A binder for this site on the Spiroplasma small ribosomal subunit protein bS16 had to meet two kinds of chemistry at once. Lysines, arginines and glutamates lay close beside nonpolar side chains and strand backbone, so covering the oily parts risked stripping water from charges that would then need partners. All structures and outcomes described here came from a structural model and, although plausible, were not verified by experiment.

The target sequence was: MVKLRLKRAGKKRAAFYRIVASDARVKRDGEYIELVGTYNPINGEVQLKKDIALKWLQQGAQPTDTVRNLLSKEGVLTDLHNVKLENKKNAPKKDKPAKKAAPKKAVAPKKAAPKKEAEVKEEAAAE

The starting antibody Fv was: VH: QVQLVQSGAEVKKPGASVKVSCKASGYTFTYNETHWVRQAPGQGLEWMGYITTYFGSAKYNEKFKGKATMTSDTSASTAYMELSSLRSDDTAVYYCARTRGTDLNFYYWGQGTTVTVSS VL: DIVMTQSPSTLSASVGDRVTITCKASQSKIGEEAWYQQKPGKAPKLLISDADYRFSGVPSRFSGSGSGTEFTLTISSLQPDDFATYFCQQNYFESSTFGQGTKLEIK

A model of the two together, with the target as the first chain:
Amino acid sequence: MVKLRLKRAGKKRAAFYRIVASDARVKRDGEYIELVGTYNPINGEVQLKKDIALKWLQQGAQPTDTVRNLLSKEGVLTDLHNVKLENKKNAPKKDKPAKKAAPKKAVAPKKAAPKKEAEVKEEAAAE
Amino acid sequence: QVQLVQSGAEVKKPGASVKVSCKASGYTFTYNETHWVRQAPGQGLEWMGYITTYFGSAKYNEKFKGKATMTSDTSASTAYMELSSLRSDDTAVYYCARTRGTDLNFYYWGQGTTVTVSS
Amino acid sequence: DIVMTQSPSTLSASVGDRVTITCKASQSKIGEEAWYQQKPGKAPKLLISDADYRFSGVPSRFSGSGSGTEFTLTISSLQPDDFATYFCQQNYFESSTFGQGTKLEIK
């Protein structure tokens, strides 16, 4: 299973992260499969390879909650929804259940200034 | 340990093409990007672009769009760069490079491939 | 486009000297800064990343510093093995840019 998750960039960088595709079995300091983007939580700046992120999501990669929020904010989850609608054109389907792209949310606090070790809260607890 | 071994030197005439290979050994080839860097004689290093080895998607420095084509073959653990419509100013050493771990910087380098374009 | 400008282009020095090479980026962007050493006929070797991190196996006389748009490489006591060409680099998310290089020659 591939996850889309944050990894710290560099050795002594304040609050700078890579967004990466990585194998779920690889530990936090292991190699990543592919770079998907960067995230600066201090100023909220995101840079994203949107086409690469979309390809991974279509392959079933699972974003962490933080990465899902970043992808939503950048419109990638809307693009994924639209691609899925196009792929269903050839399927006999008239009623759409509530199977939709993740909602575009904006009010979740993202501006945590992480200490260098604090970002393990979700992923380390899952170990 | 990761090792990048490039194909041998090439001598080509103007107008020809060349395909340089970069074979990875050691850890997993599909991890991290493969970058290409050129160095003309007596000149500095120029970043040409990279290929994402899992999907084979390439990103090019604008200067080299139309000149370079980057591909990969995961079954052979090999990245390729093809240069088309060679001119004498394409004479250079061409390097492949890869990151290590979480770094964006180029820790692993191939030995370089000299491409000479002359009549 | 972002330009990385190194100074000086050529530096003549003696064994034991302290030397400093400077690299300026034309803009500040999110990226990782690096310094490489290259000897004739060899591939570049990564010395310093993230402005000041020295990799194991790199002699302690090499140090880096800087932030924003200006970065320096310092060799505190020059050794014979240090005569080479040095490149700075900034790795941006979707691109990378090298400085033009500094050739360090024996005086």

Binder residues are marked VH or VL and numbered sequentially along each chain, not by an antibody scheme; unmarked residues belong to the target. Each candidate was made from, and compared with, the incumbent, the best design up to that point.

## Candidate 1: VH Y50E + VL D50E

VH Y50, in CDR-H2, lay against K49 and hydrogen-bonded to it, while VL D50, in CDR-L2, bonded to the backbone of K11. With glutamate at both positions, computed binding went down, and the starting design stayed. The variant could not be placed reliably on the target. Losing the ring or lengthening the acid's reach may have been responsible, but the two effects could not be separated.

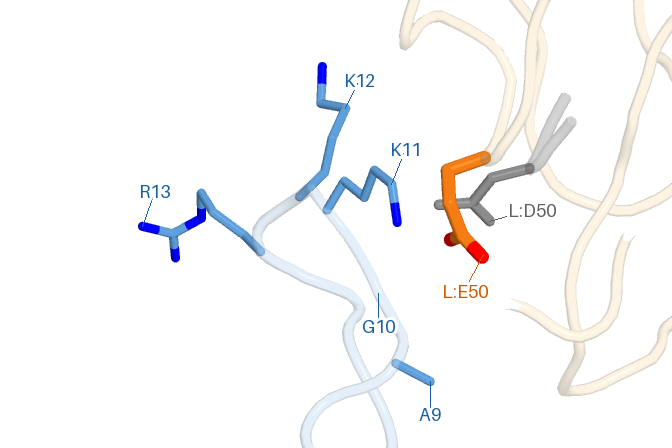
VL D50E beside target residues A9 to R13, with the old side chain gray, the new one orange and the target's residues blue. Only one of the repeated predictions is pictured each time, with dashes for its possible hydrogen bonds; the description keeps to bonds found in a majority of the models.

## Candidate 2: VH F29D

This swap put aspartate in place of a CDR-H1 phenylalanine that had no lasting contact with the target. The candidate was a better predicted binder and became the incumbent. VH D29 rested against E31, despite their like charges. In the shifted pose, VH T30 met Y32, VH T52 met I52, and the backbone bond to I33 passed from VH N32 to VH Y31, while VH E33 lost its bond to the L35 backbone. The benefit probably came from this resettling, since charge alone argued against it.

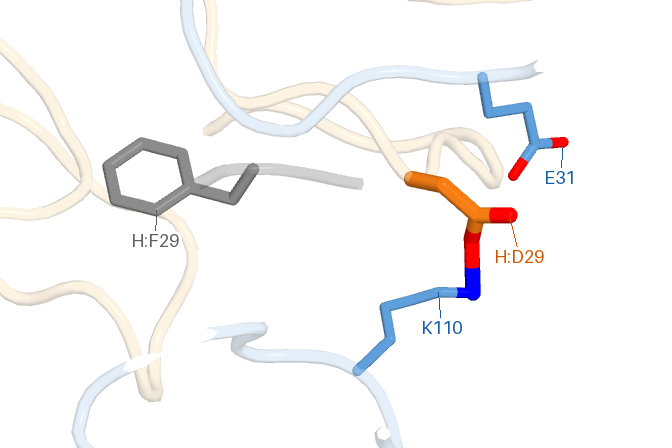
VH F29D near target E31 and K110, with the old binder laid onto the new pose.

## Candidate 3: VH T102Y

In CDR-H3, VH T102 nestled among K7, R18, Y32 and L35, making backbone hydrogen bonds with R18 and Y32. Tyrosine made the modelled interaction much weaker and was dropped. No dependable structure emerged, but a large ring plausibly disturbed a loop that had fitted closely around a small, branched side chain.

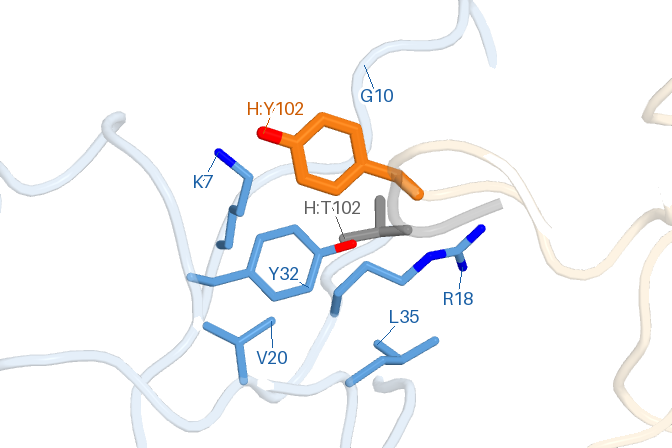
VH T102Y laid onto the earlier pose, among target K7, R18, V20, Y32 and L35.

## Candidate 4: VL E33Y + VL S49Y

VL E33, in CDR-L1, only grazed R13, and the framework residue VL S49 had no regular target partner. The pair of tyrosines was predicted to be harmful and was not kept. Neither ring found a steady contact, and the binder moved, giving up the recent contacts of VH T30, VH Y31 and VH T52. The added bulk seemed to act indirectly, through the seating of the Fv.

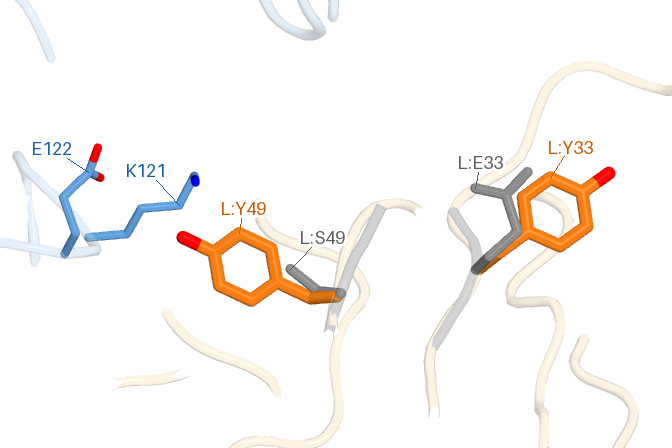
VL E33Y + VL S49Y with target K121 and E122, the old binder laid onto the new pose.

## Candidate 5: VH N32R + VL F93V

VH N32, in CDR-H1, by now merely brushed Y32, whereas VL F93, in CDR-L3, spanned L35 to T38 and Q47 to K49. Computed binding went up, and both swaps entered the incumbent. VH R32 lay against Y32. VL V93 no longer reached L35 or V36 but gained a backbone hydrogen bond to Q47. Either the longer arginine or the new bond could have outweighed the losses elsewhere, which included backbone bonds to Y32 and I33.

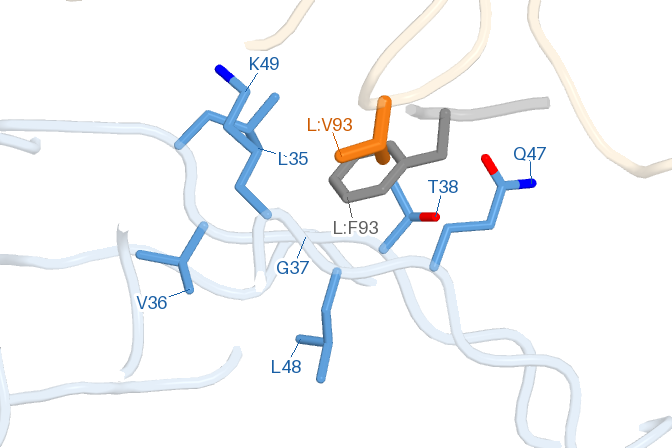
VL F93V against target L35 to T38 and Q47 to K49.

## Candidate 6: VH R100Y

Tyrosine replaced a CDR-H3 arginine that made no consistent target contact. The swap was predicted to be harmless but brought no gain, so the incumbent stood. The ring was equally unengaged, which probably explained the indifference. A shift in pose broke the salt bridge between VH D103 and K11 without evident net cost.

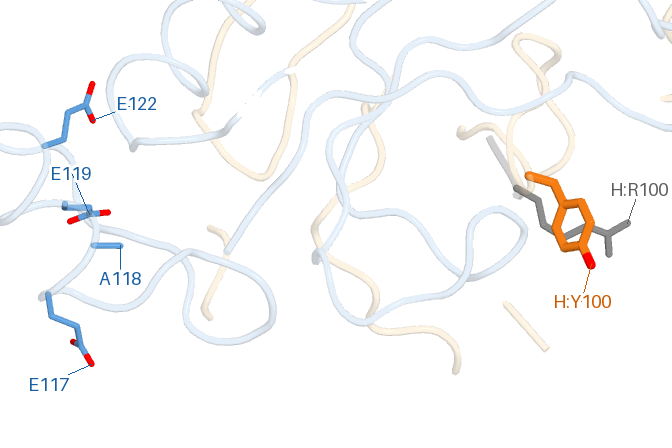
VH R100Y with target E117, A118, E119 and E122.

## Candidate 7: VH F55D + VL D52W

VH F55, in CDR-H2, sat on a helical patch formed by I52, K55, W56 and Q59, while VL D52, in CDR-L2, scarcely reached K12. The result was a far poorer predicted binder and was discarded. Its placement remained uncertain. Putting a charge against isoleucine and tryptophan was the likelier cause, although the new VL tryptophan could have contributed.

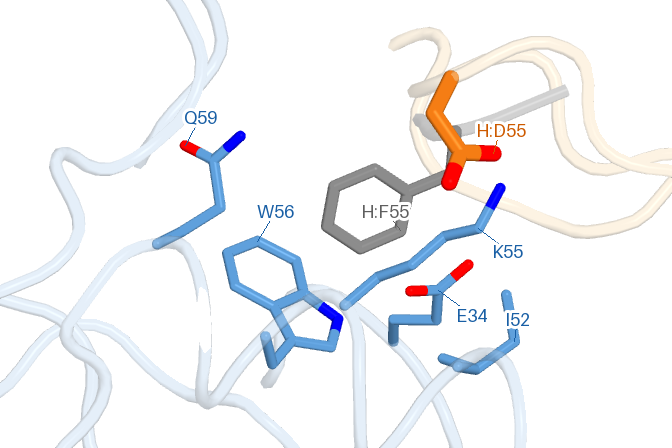
VH F55D laid onto the earlier pose, beside target I52, K55, W56 and Q59.

## Candidate 8: VH F55Y

Here the ring that covered I52, K55, W56 and Q59 received just a hydroxyl. Computed binding fell sharply, and phenylalanine was retained. The tyrosine still touched I52, K55 and W56 but lost Q59. As the pose changed, VH R32 and VH G101 let go of Y32, VH D103 traded K11 for R18, and VH S57 bonded to D51. The helical patch apparently tolerated a polar group poorly, in keeping with the aspartate result.

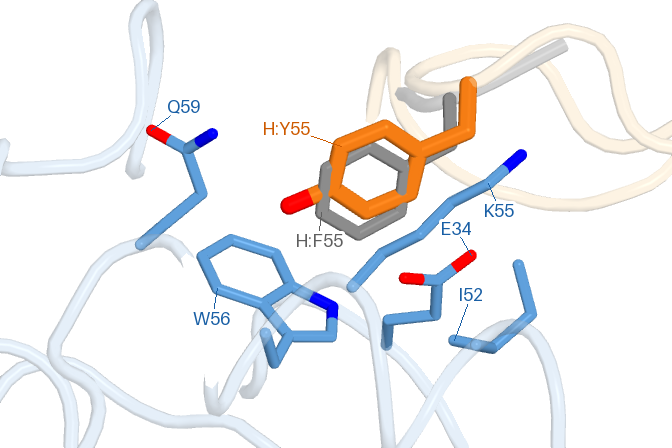
VH F55Y beside target E34, I52, K55, W56 and Q59.

## Candidate 9: VH F55Y + VL E94R

The same swap on the helical patch was combined with a charge reversal in CDR-L3, where VL E94 lay along K49 and near the like-charged D51. The modelled interaction became far weaker, and neither swap survived. No trustworthy pose was available. Arginine might have suited D51 while repelling K49, but its effect was unreadable because VH F55Y alone had already caused a large drop.

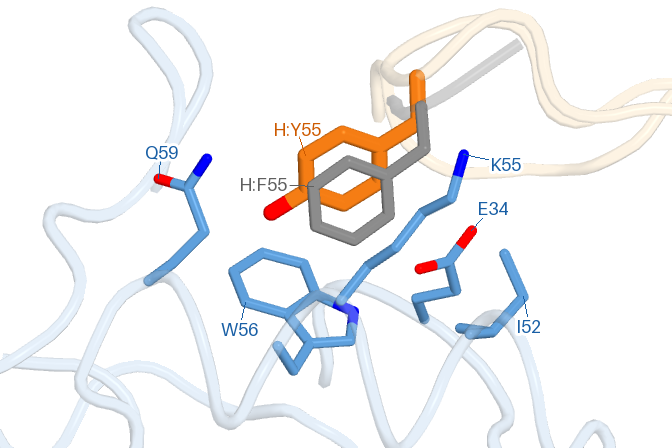
VH F55Y laid onto the earlier pose, with target I52, K55, W56 and Q59.

## Candidate 10: VL S49W

This framework serine, which made only glancing contact with K11, was enlarged to tryptophan. Computed binding declined, leaving the incumbent in place. The indole reached A125, near the target's C-terminus, but VH R32, VH Y50 and VH T102 lost their close contacts with Y32, K49 and K7, respectively. As in the candidate with tyrosine here, bulk appeared to displace the binder from more useful contacts.

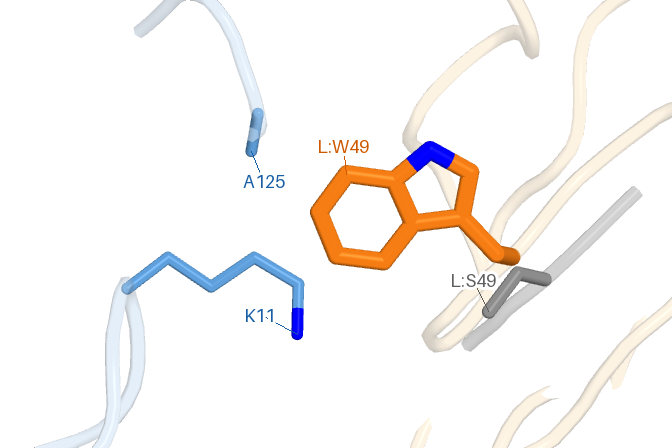
VL S49W with target K11 and A125.

## Candidate 11: VL E94Y

The glutamate flanking K49 and close to D51 was now changed alone. Tyrosine was predicted to be very harmful and was rejected. The complex could not be modelled with assurance, but the result suggested that an acid beside K49 was worth more than relief from repulsion by D51, or that the ring did not fit.

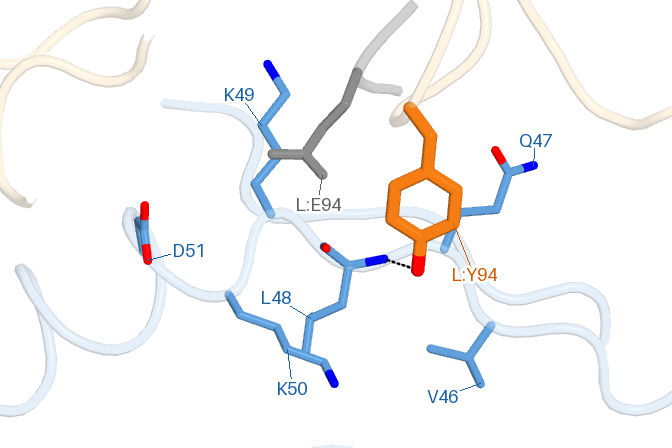
VL E94Y alongside target V46 to D51.

## Candidate 12: VH T52N

VH T52, in CDR-H2, leaned on the target's I52. Asparagine gave a poorer predicted binder, so threonine stayed. The amide kept the I52 contact and added a hydrogen bond to E34, and CDR-H3 picked up V20, L35 and a salt bridge to R18. However, VH R32 and VH G101 lost contacts with Y32, and VH Y50 no longer lay against K49. These losses presumably outweighed the gains.

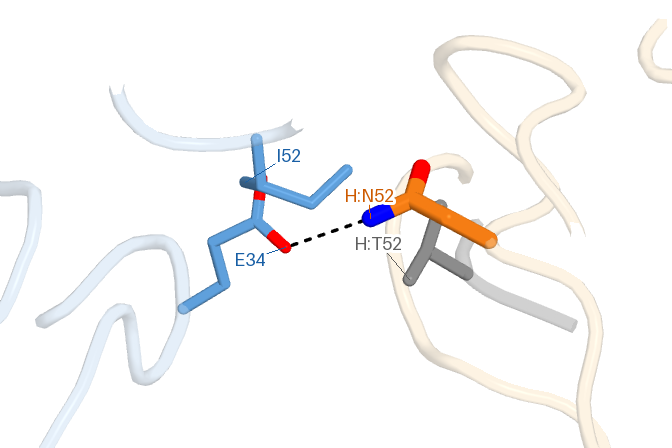
VH T52N with target E34 and I52.

## Candidate 13: VH Y50R + VH Y54W

Two CDR-H2 tyrosines were replaced: VH Y50, which touched K49, and VH Y54, which touched W56 and P109. Computed binding dropped steeply, and the pair was set aside. The arginine left K49 for a salt bridge with D51, and the tryptophan contacted I33, W56 and P114. These favorable-looking contacts did not explain the drop. A positive charge replacing the ring beside K49, or the contacts lost at Y32 and K7, may have mattered.

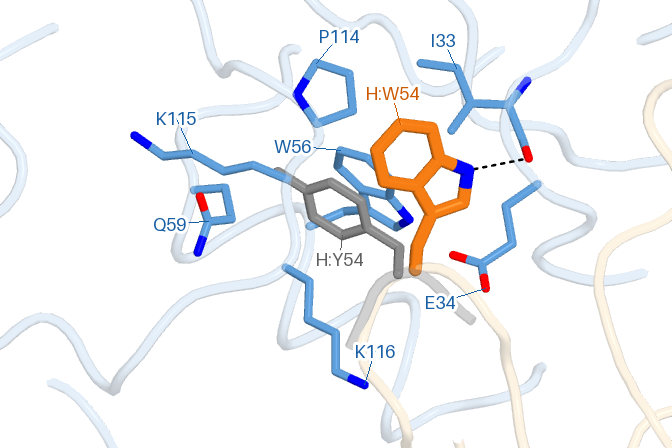
VH Y54W among target I33, W56, Q59 and P114.

## Candidate 14: VH Y50W + VH T102Y

Larger side chains replaced VH Y50, next to K49, and VH T102, next to K7, R18 and Y32. The modelled interaction weakened, and the incumbent was unchanged. The tryptophan held on to K49, and the tyrosine kept the threonine's partners while adding A9 and G30, but VH F55 slipped off I52. Making room for the tyrosine may have strained the fit elsewhere. The penalty was milder than for VH T102Y alone, but the incumbent had changed in between, so the tryptophan could not be credited.

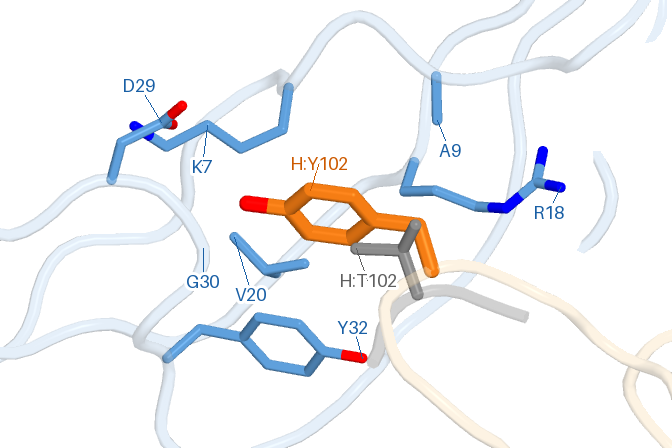
VH T102Y among target K7, A9, R18, G30 and Y32.

## Candidate 15: VH T30Y + VL K29Y

VH T30, in CDR-H1, had no stable partner at this stage, and VL K29, in CDR-L1, rested on Q47. Together the swaps were predicted to be strongly harmful, and neither was carried forward. Neither tyrosine engaged the target steadily, VH F55 lost I52, and VH D103 lost its salt bridge to K11. Removal of the lysine's contact and the wider shift were both possible causes.

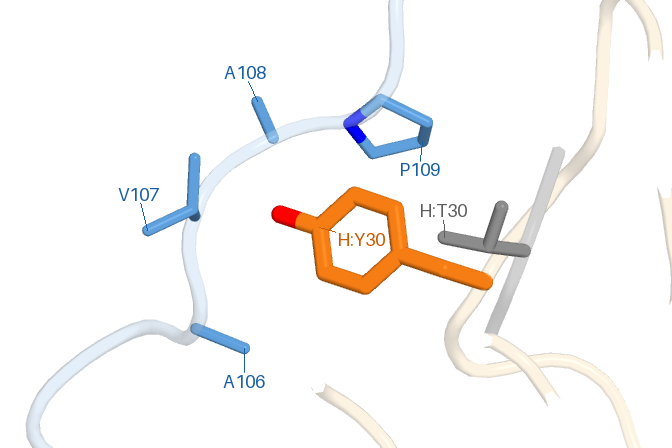
VH T30Y near target A106 to P109, with the old binder laid onto the new pose.

## Candidate 16: VL Y92R + VL V93M

In CDR-L3, VL Y92 touched Q47, while VL V93 covered G37, T38 and Q47 to K49 and made a backbone bond to Q47. The modelled interaction grew stronger, and this candidate became the incumbent. VL R92 kept Q47 and formed a salt bridge with E45. VL M93 gave up L48 but reached L35 and V36, as phenylalanine once had, while preserving the backbone bond seen with valine. VH T30 and VH Y31 also regained Y32 and I33. Charge pairing and flexible nonpolar coverage were both plausible contributors, though neither was tested alone.

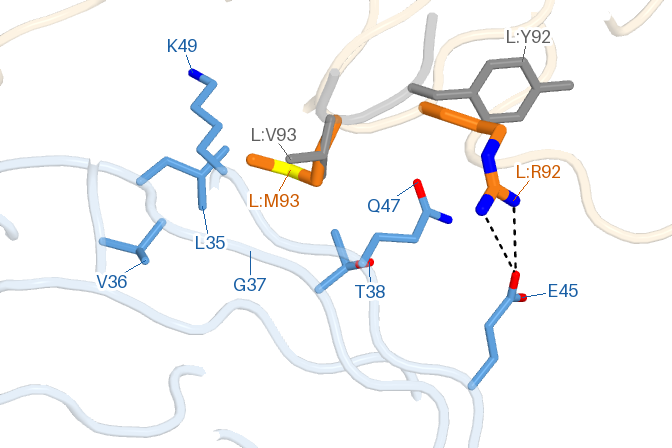
VL Y92R + VL V93M against target L35 to T38, E45, Q47 and K49.

## The resulting design

Candidate 16 was the best overall and a far better predicted binder than the start, with a confidently modelled interface. It carried VH F29D + VH N32R + VL Y92R + VL F93M.

Its sequence was: VH: QVQLVQSGAEVKKPGASVKVSCKASGYTDTYRETHWVRQAPGQGLEWMGYITTYFGSAKYNEKFKGKATMTSDTSASTAYMELSSLRSDDTAVYYCARTRGTDLNFYYWGQGTTVTVSS VL: DIVMTQSPSTLSASVGDRVTITCKASQSKIGEEAWYQQKPGKAPKLLISDADYRFSGVPSRFSGSGSGTEFTLTISSLQPDDFATYFCQQNRMESSTFGQGTKLEIK

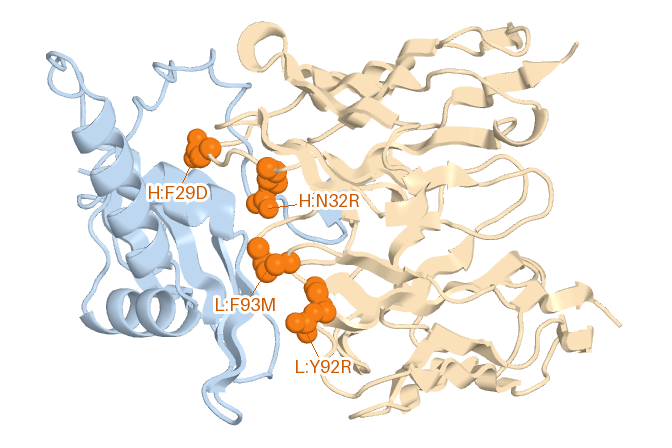
The whole final complex, with the target pale blue, the binder pale orange and the side chains that differ from the start as orange spheres.

On the helical patch around I52 and W56, the predictions favored a wholly nonpolar ring at VH 55, flanked by tyrosine at VH 54 and threonine at VH 52. Beside K7 and R18, they preferred compact threonine to tyrosine at VH 102. K49 was best served by VH Y50 together with the acids VH E33 and VL E94, while VH D103 and VL E32, neither of them varied, paired with K11 and R18. Along the strands, the favored combination was a cation at VL 92 facing E45 and a flexible nonpolar chain at VL 93. CDR-H1, carrying VH D29 and VH R32, followed E31 to I33 through backbone and side-chain hydrogen bonds.

The predictions disfavored polar groups at VH 55, replacement of the acid at VL 94, and large rings at VH 102 or at the peripheral VL 49. New contacts tended not to improve computed binding when they came at the expense of the existing hold on Y32, K49 or the helical patch.